The starting design was an 80-residue, three-helix minibinder against a putative transcriptional regulator from Alteromonadales, with its first two helices lying on the target.

Target: MNNHWHDDLPIYKQLVEKLKKAILNNSYPEETALPSVRAVSAELQINHITVSKAYRELLDDGLIEKRRGLGMFVKTGAIEALHTAEKNKFLAEDLPKFLQKMQQLNISQQDVIEKIKQFSKEQDNG

Starting binder: MMSEEELAMYFYQLAIEALEEAEEYLENGNENLEKVERKIRRLLEVAEDEKPESEAAKLAFRFLRVTVEKALEQVRKRNQ

On binder helix 1, Tyr10, Gln13 and Leu14 gathered around target Ile49, flanked by salt bridges from Glu4 to target Arg38 and Glu17 to target Arg56. Helix 2 crossed target Arg56, Leu59 and Asp60 and reached the strands carrying target Lys66 and Gly71. All structures and binding effects here were computed rather than measured.

## Mutant 1: Leu43→Ile, Asp49→Ala, Lys51→Asp

Binder Leu43 rested on target Arg56, Asp49 paired with target Lys66 and touched Gly71, and Lys51 grazed target Arg38 and Gly69. Swapping in these replacements gave a stronger predicted binder, which became the parent for the next mutant.

Ile43 kept the same contact, while Ala49 gave up the salt bridge and settled against target Gly71 and Met72. Asp51 put a negative charge near target Arg38. Closer fit and better charge matching may both have helped, but no replacement was tested alone.

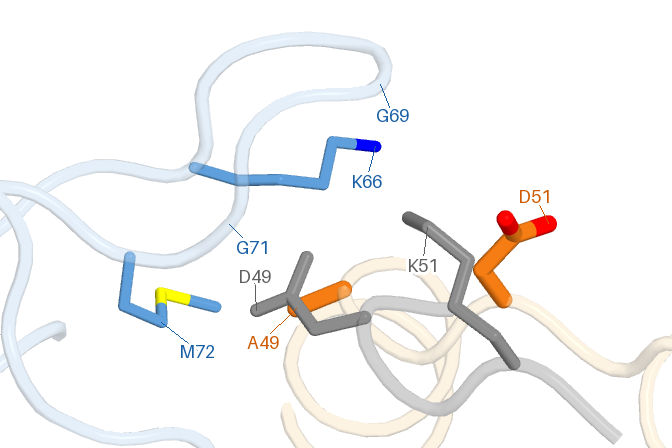
Asp49→Ala and Lys51→Asp, with old side chains gray, new ones orange, and target Lys66, Gly69, Gly71 and Met72 blue. Dashes in these pictures mark polar contacts in a single prediction; the description keeps to bonds found in a majority of the models.

## Mutant 2: Ser3→Glu

Ser3, at the start of binder helix 1, had no lasting target contact. As a variant of the parent, Ser3→Glu was a stronger binder in the model, and it was kept.

Glu3 only brushed target Arg38, and binder Met2 lost its contacts. Attraction between opposite charges, which needs no tight packing, probably supplied the gain.

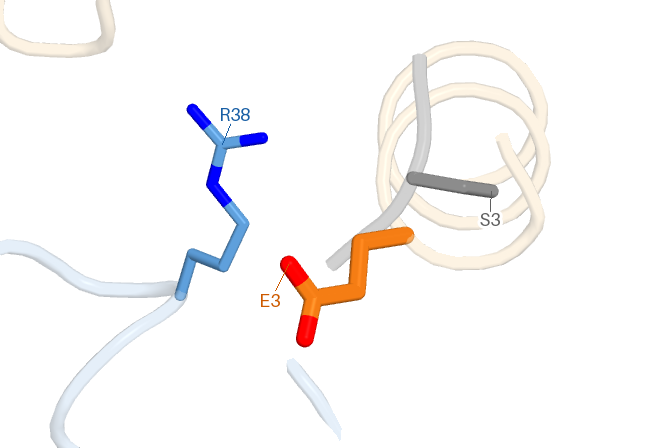
Ser3→Glu beside target Arg38.

## Mutant 3: Arg42→Ile

Arg42, on binder helix 2, lay across target Arg56 and Leu59 and formed a salt bridge with Asp60. What isoleucine did, basically, was boost predicted binding, so it was carried forward.

Ile42 packed against those same residues. Binder Glu48 and Ala49 gained backbone hydrogen bonds to target Gly69 and Gly71, although binder Glu45 and Val46 lost some packing. A hydrophobic side chain likely suited target Leu59 and avoided placing a positive charge beside Arg56.

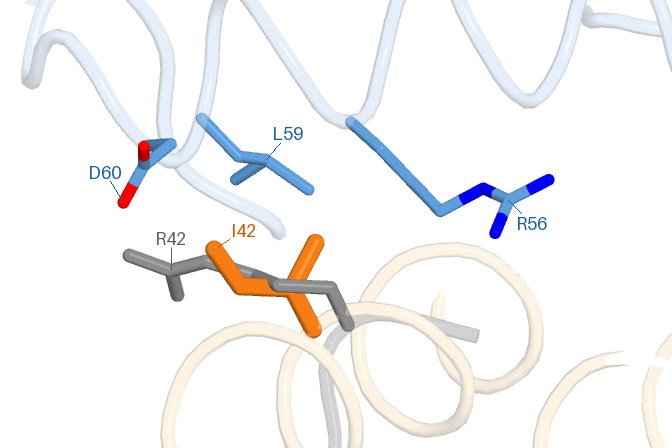
Arg42→Ile with target Arg56, Leu59 and Asp60.

## Mutant 4: Glu3→Lys

Binder Glu3 sat just within reach of target Arg38. With lysine introduced, predicted affinity fell, and the parent stayed.

Lys3 found no steady partner. Together with mutant 2, this suggested that position 3 favored a negative charge near that arginine.

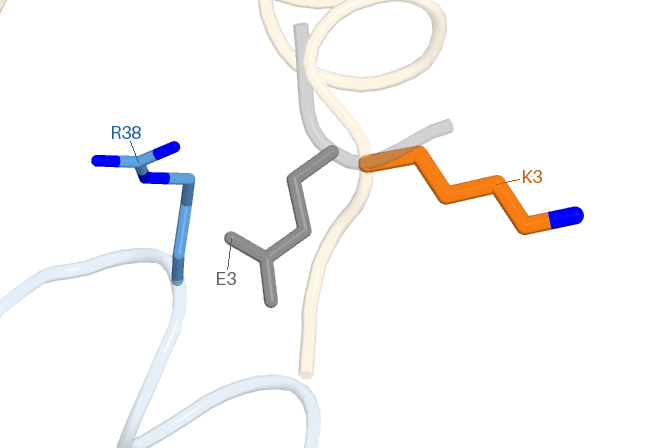
Glu3→Lys beside target Arg38.

## Mutant 5: Glu6→Gln, Leu19→Lys, Val66→Arg, Gln74→Leu

Binder Glu6 grazed target His48, while Leu19 on helix 1 and Val66 and Gln74 on helix 3 were outside the interface. Swapping in all four strengthened modelled binding, making this the new parent.

None of the new residues held a target contact, so the contacts did not explain the gain.

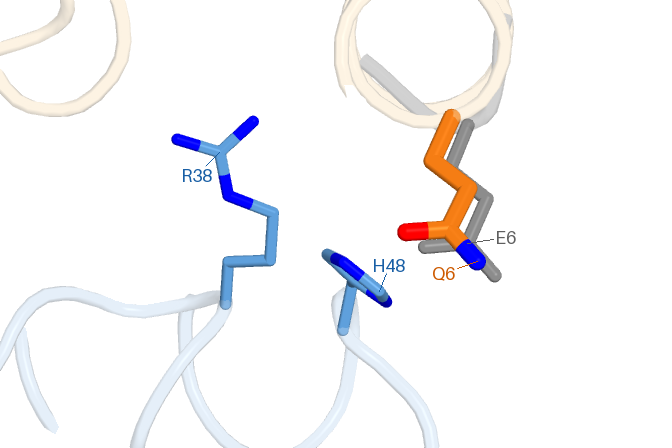
Glu6→Gln with target Arg38 and His48.

## Mutant 6: Gly29→Pro

Gly29 sat in the loop between binder helices 1 and 2, away from the target. The proline variant was predicted to be about as effective as the parent and was not kept.

Pro29 made no target contact either, and the loop apparently tolerated a more rigid residue.

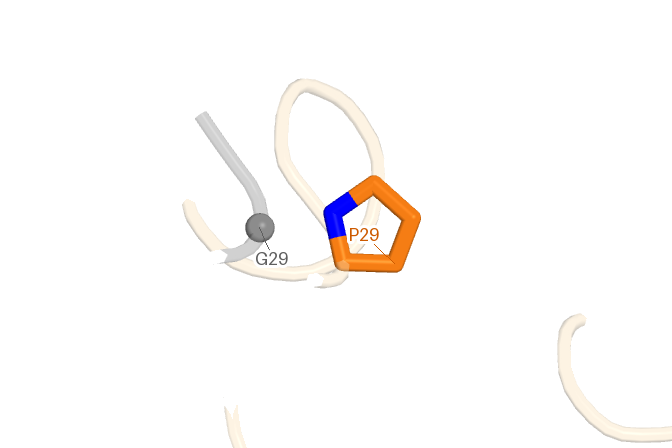
Gly29→Pro, with no target residue close enough to draw.

## Mutant 7: Phe63→Val

Phe63, on binder helix 3, did not engage the target. The replacement basically left computed binding as it was, and the parent was retained.

The smaller valine also stayed clear of the interface, probably why it mattered so little.

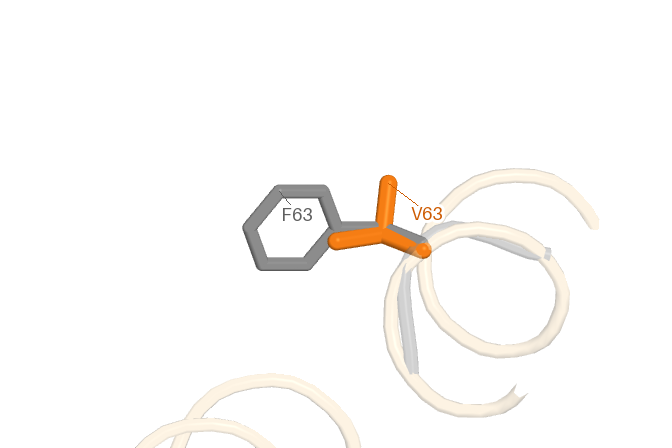
Phe63→Val, with no target residue nearby.

## Mutant 8: Leu26→Val

Leu26, late in binder helix 1, had no target partner. With valine introduced, predicted affinity held roughly steady, so the parent kept leucine.

Val26 had no partner either. Elsewhere, binder Glu4 gained a salt bridge to target Arg38 and Glu50 a hydrogen bond to the target Val37 backbone, while binder Arg65 approached the like-charged target Arg68. These shifts may have offset each other.

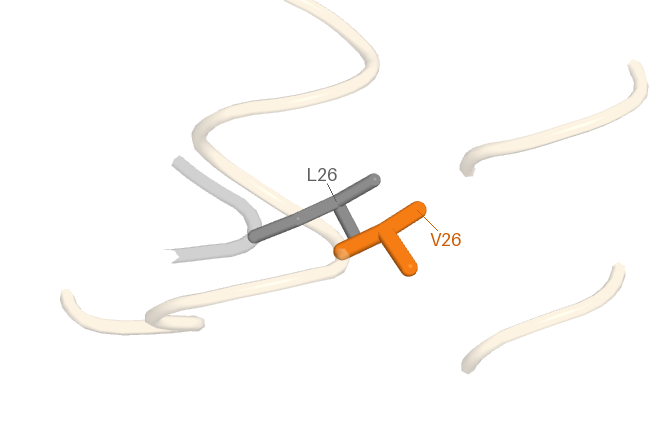
Leu26→Val, with no target residue in drawing range.

## Mutant 9: Gln13→Arg, Leu14→Arg, Glu45→Lys

Binder Gln13 and Leu14 leaned on target Ile49, and Glu45 skimmed target Leu59 and Lys66. Swapping in the three basic residues left a far weaker predicted binder, which was dropped.

The model could not place it reliably. Plausibly, arginines made poor cover for hydrophobic Ile49, and the added positive charge opposed target Lys53, Arg56 and Lys66.

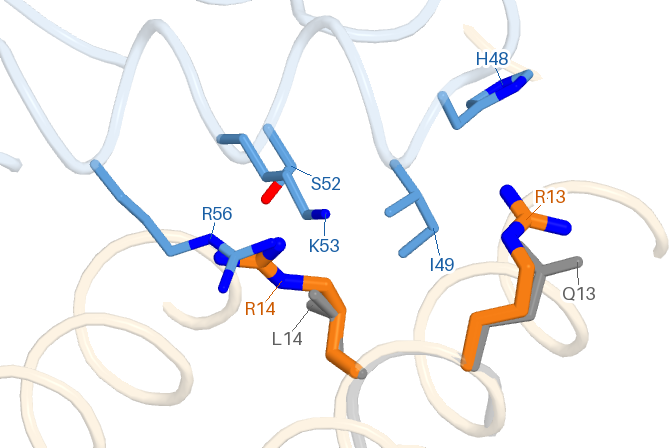
Gln13→Arg and Leu14→Arg laid onto the parent's pose, with target His48, Ile49, Ser52, Lys53 and Arg56.

## Mutant 10: Glu3→Ala, Ile42→Leu, Ala49→Leu, Glu50→Val

In this parent, Glu3 had a backbone hydrogen bond with target Arg38, and Ile42 covered target Arg56, Leu59 and Asp60. Binder Ala49 bonded to the backbone of target Gly69 through Gly71, and Glu50 lightly touched target Ser36, Val37 and Gly69. As a variant of the parent, this mutant was a much weaker binder by prediction and was discarded.

No dependable binding mode emerged. Crowding at position 49 and the loss of two acids were possible causes.

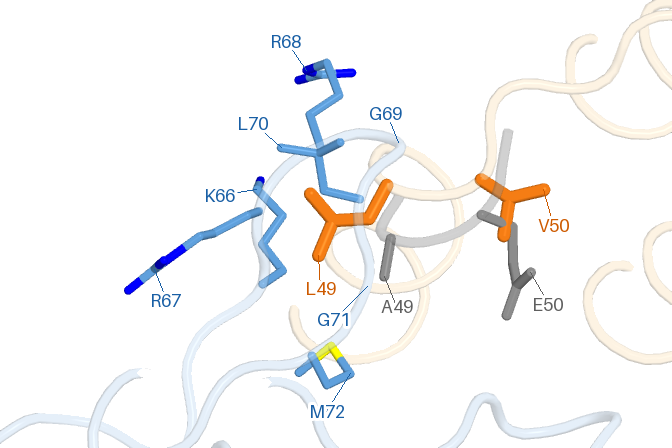
Ala49→Leu and Glu50→Val laid onto the parent's pose, with target Lys66 through Met72.

## Mutant 11: Glu3→Ser, Ile43→Leu, Ala49→Asp

These replacements restored starting residues where binder Glu3 met target Arg38, Ile43 met target Arg56, and Ala49 hugged target Gly71 and Met72. What they did was sharply reduce predicted binding, so the parent stood.

Ser3 lost contact, while Leu43 still touched target Arg56. Asp49 regained its salt bridge to target Lys66 and bonded to the Gly71 backbone, but lacked alanine's packing. Close fit there seemed worth more than an ion pair, though losing Glu3 probably contributed.

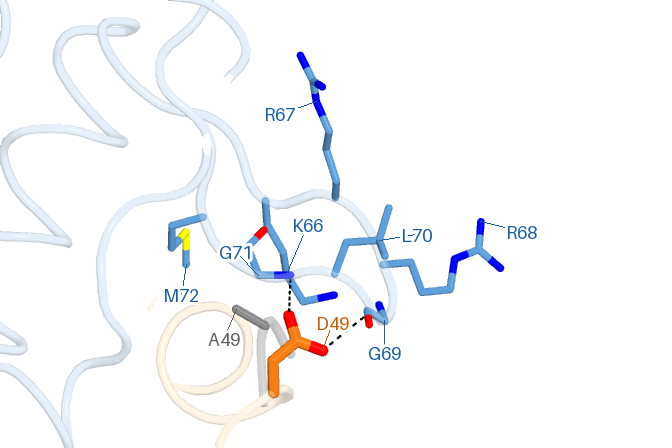
Ala49→Asp with target Lys66 through Met72.

## Mutant 12: Glu17→Gln, Ala49→Asp, Asp51→Lys

Binder Glu17 paired with target Arg56 and touched Ile49, Ala49 lay along the target strand, and Asp51 rested on target Gly69. With these replacements introduced, modelled affinity fell steeply, and none was kept.

Gln17 traded the salt bridge for a hydrogen bond, Asp49 again paired with target Lys66 without packing on Met72, and Lys51 grazed target Arg38. Poorer charge matching and a looser fit at the strand could both have hurt.

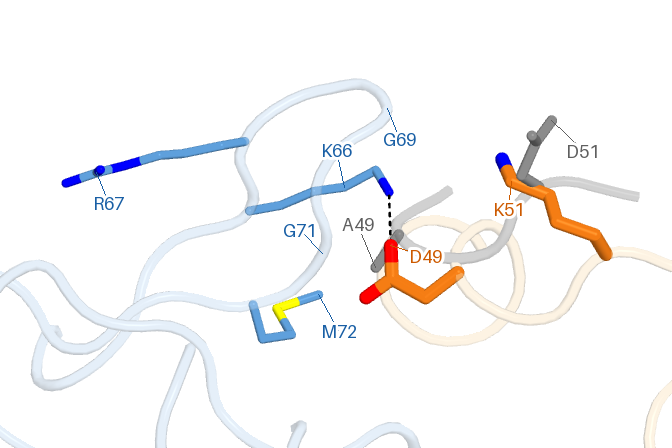
Ala49→Asp and Asp51→Lys with target Lys66, Arg67, Gly69, Gly71 and Met72.

## Mutant 13: Tyr10→Ile, Val46→Ile, Ala49→Asp, Glu50→Ala

Binder Tyr10 spanned target Val37, His48, Ile49 and Ser52, hydrogen bonding to the serine. Val46 touched target Arg56, Ala49 lined the target strand, and Glu50 brushed target Val37. Swapping in this set left predicted binding far weaker, and the parent remained.

The binder's placement was too uncertain to read contacts. Isoleucine lacks tyrosine's broad ring and hydroxyl, a likely cost that could not be separated from the other replacements.

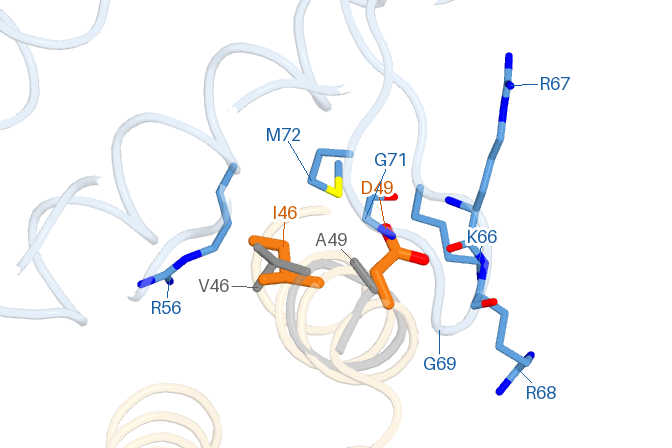
Val46→Ile and Ala49→Asp laid onto the parent's pose, with target residues including Arg56, Lys66, Gly71 and Met72.

## Mutant 14: Gln6→Glu, Leu14→Phe, Ile42→Arg, Ile43→Tyr

Binder Gln6 had no steady partner, Leu14 touched target Ile49, and both isoleucines pressed on target Arg56. This variant was predicted to bind far more weakly than the parent and was set aside.

It gave no trustworthy complex. Arg42 reversed the favorable replacement from mutant 3, and the two aromatic rings may have overfilled the interface.

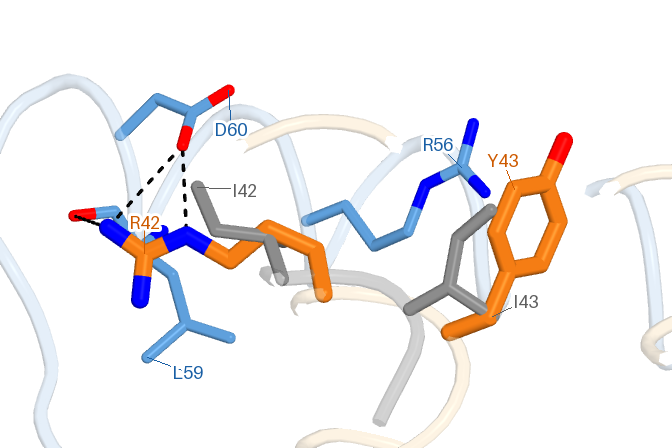
Ile42→Arg and Ile43→Tyr with target Arg56, Leu59 and Asp60.

## Mutant 15: Met2→Thr, Ala18→Val, Leu59→Arg

Binder Met2 near the N-terminus, Ala18 on helix 1 and Leu59 on helix 3 all lacked steady target contacts. What these replacements did was boost computed binding, giving a new parent.

The new residues also stayed off the target. Binder Glu4 regained its salt bridge to target Arg38 and Val46 its packing on target Ser52 and Tyr55, while binder Glu48 lost links to target Arg68 and Gly69. The benefit may have come indirectly, through a shift in how the helices sat.

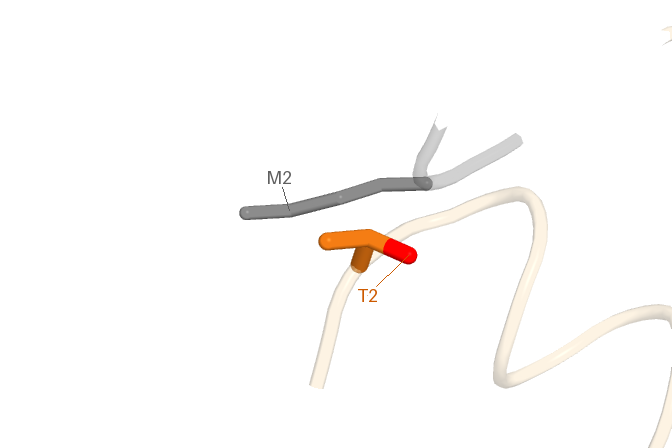
Met2→Thr, with no target residue near enough to show.

## Mutant 16: Glu3→His, Arg38→Glu, Glu50→Met, Asp51→Glu

Binder Glu3, Glu50 and Asp51 all contacted target Arg38, while the binder's own Arg38 paired with target Asp60. With these replacements introduced, predicted affinity fell heavily, and the parent was kept.

His3 hydrogen bonded to target Arg38 and His48, Met50 lay against target His48, Ile49 and Ser52, and Glu51 kept a backbone bond with target Arg38. Binder Glu38 had no partner, and Tyr10 and Gln13 lost packing. Lost salt bridges and a displaced helix 1 probably outweighed the new contacts.

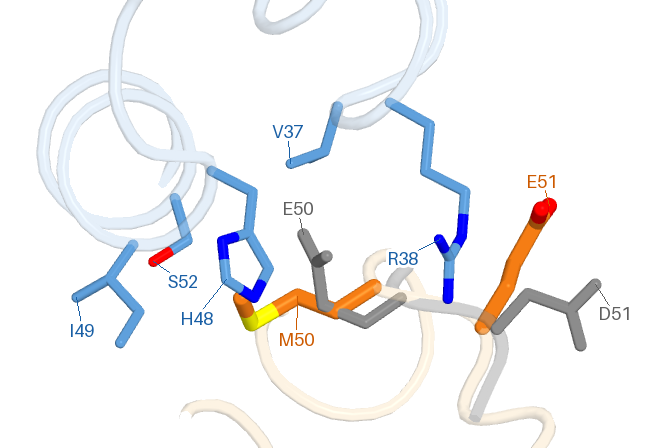
Glu50→Met and Asp51→Glu, with the parent laid onto the new pose beside target Val37, Arg38, His48, Ile49 and Ser52.

## What the predictions favored

The best design was mutant 15, with a confidently modelled interface and far stronger predicted binding than the start. It combined the replacements from mutants 1, 2, 3, 5 and 15.

Final binder: MTEEEQLAMYFYQLAIEVKEEAEEYLENGNENLEKVERKIRIILEVAEAEDPESEAAKRAFRFLRRTVEKALELVRKRNQ

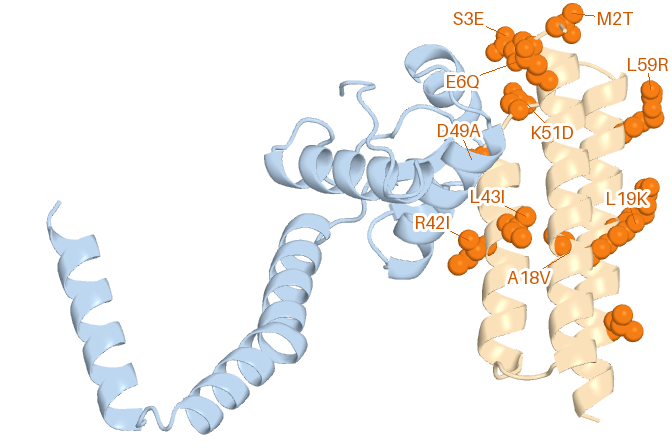
The final complex, with the target pale blue, the binder pale orange, and side chains that differ from the start as orange spheres.

The predictions favored a compact hydrophobic center: binder Tyr10 and Leu14, alongside Gln13, on target Ile49, and the branched Ile42, Ile43 and Val46 around target Arg56. A small alanine at binder position 49 suited target Gly71 and Met72. Around the rim, they favored binder acids at 3, 4, 50 and 51 for target Arg38, at 17 for target Arg56 and at 48 for target Lys66, plus an arginine at 38 for target Asp60.

Of these preferences, only Glu3 and Ile42 were isolated by single replacements, which argued against lysine at 3 and arginine at 42. Combined mutants suggested also avoiding positive charges at 13, 14, 45 and 51, aspartate or leucine at 49, bulky rings at 14 and 43, and the loss of binder Tyr10 or Arg38.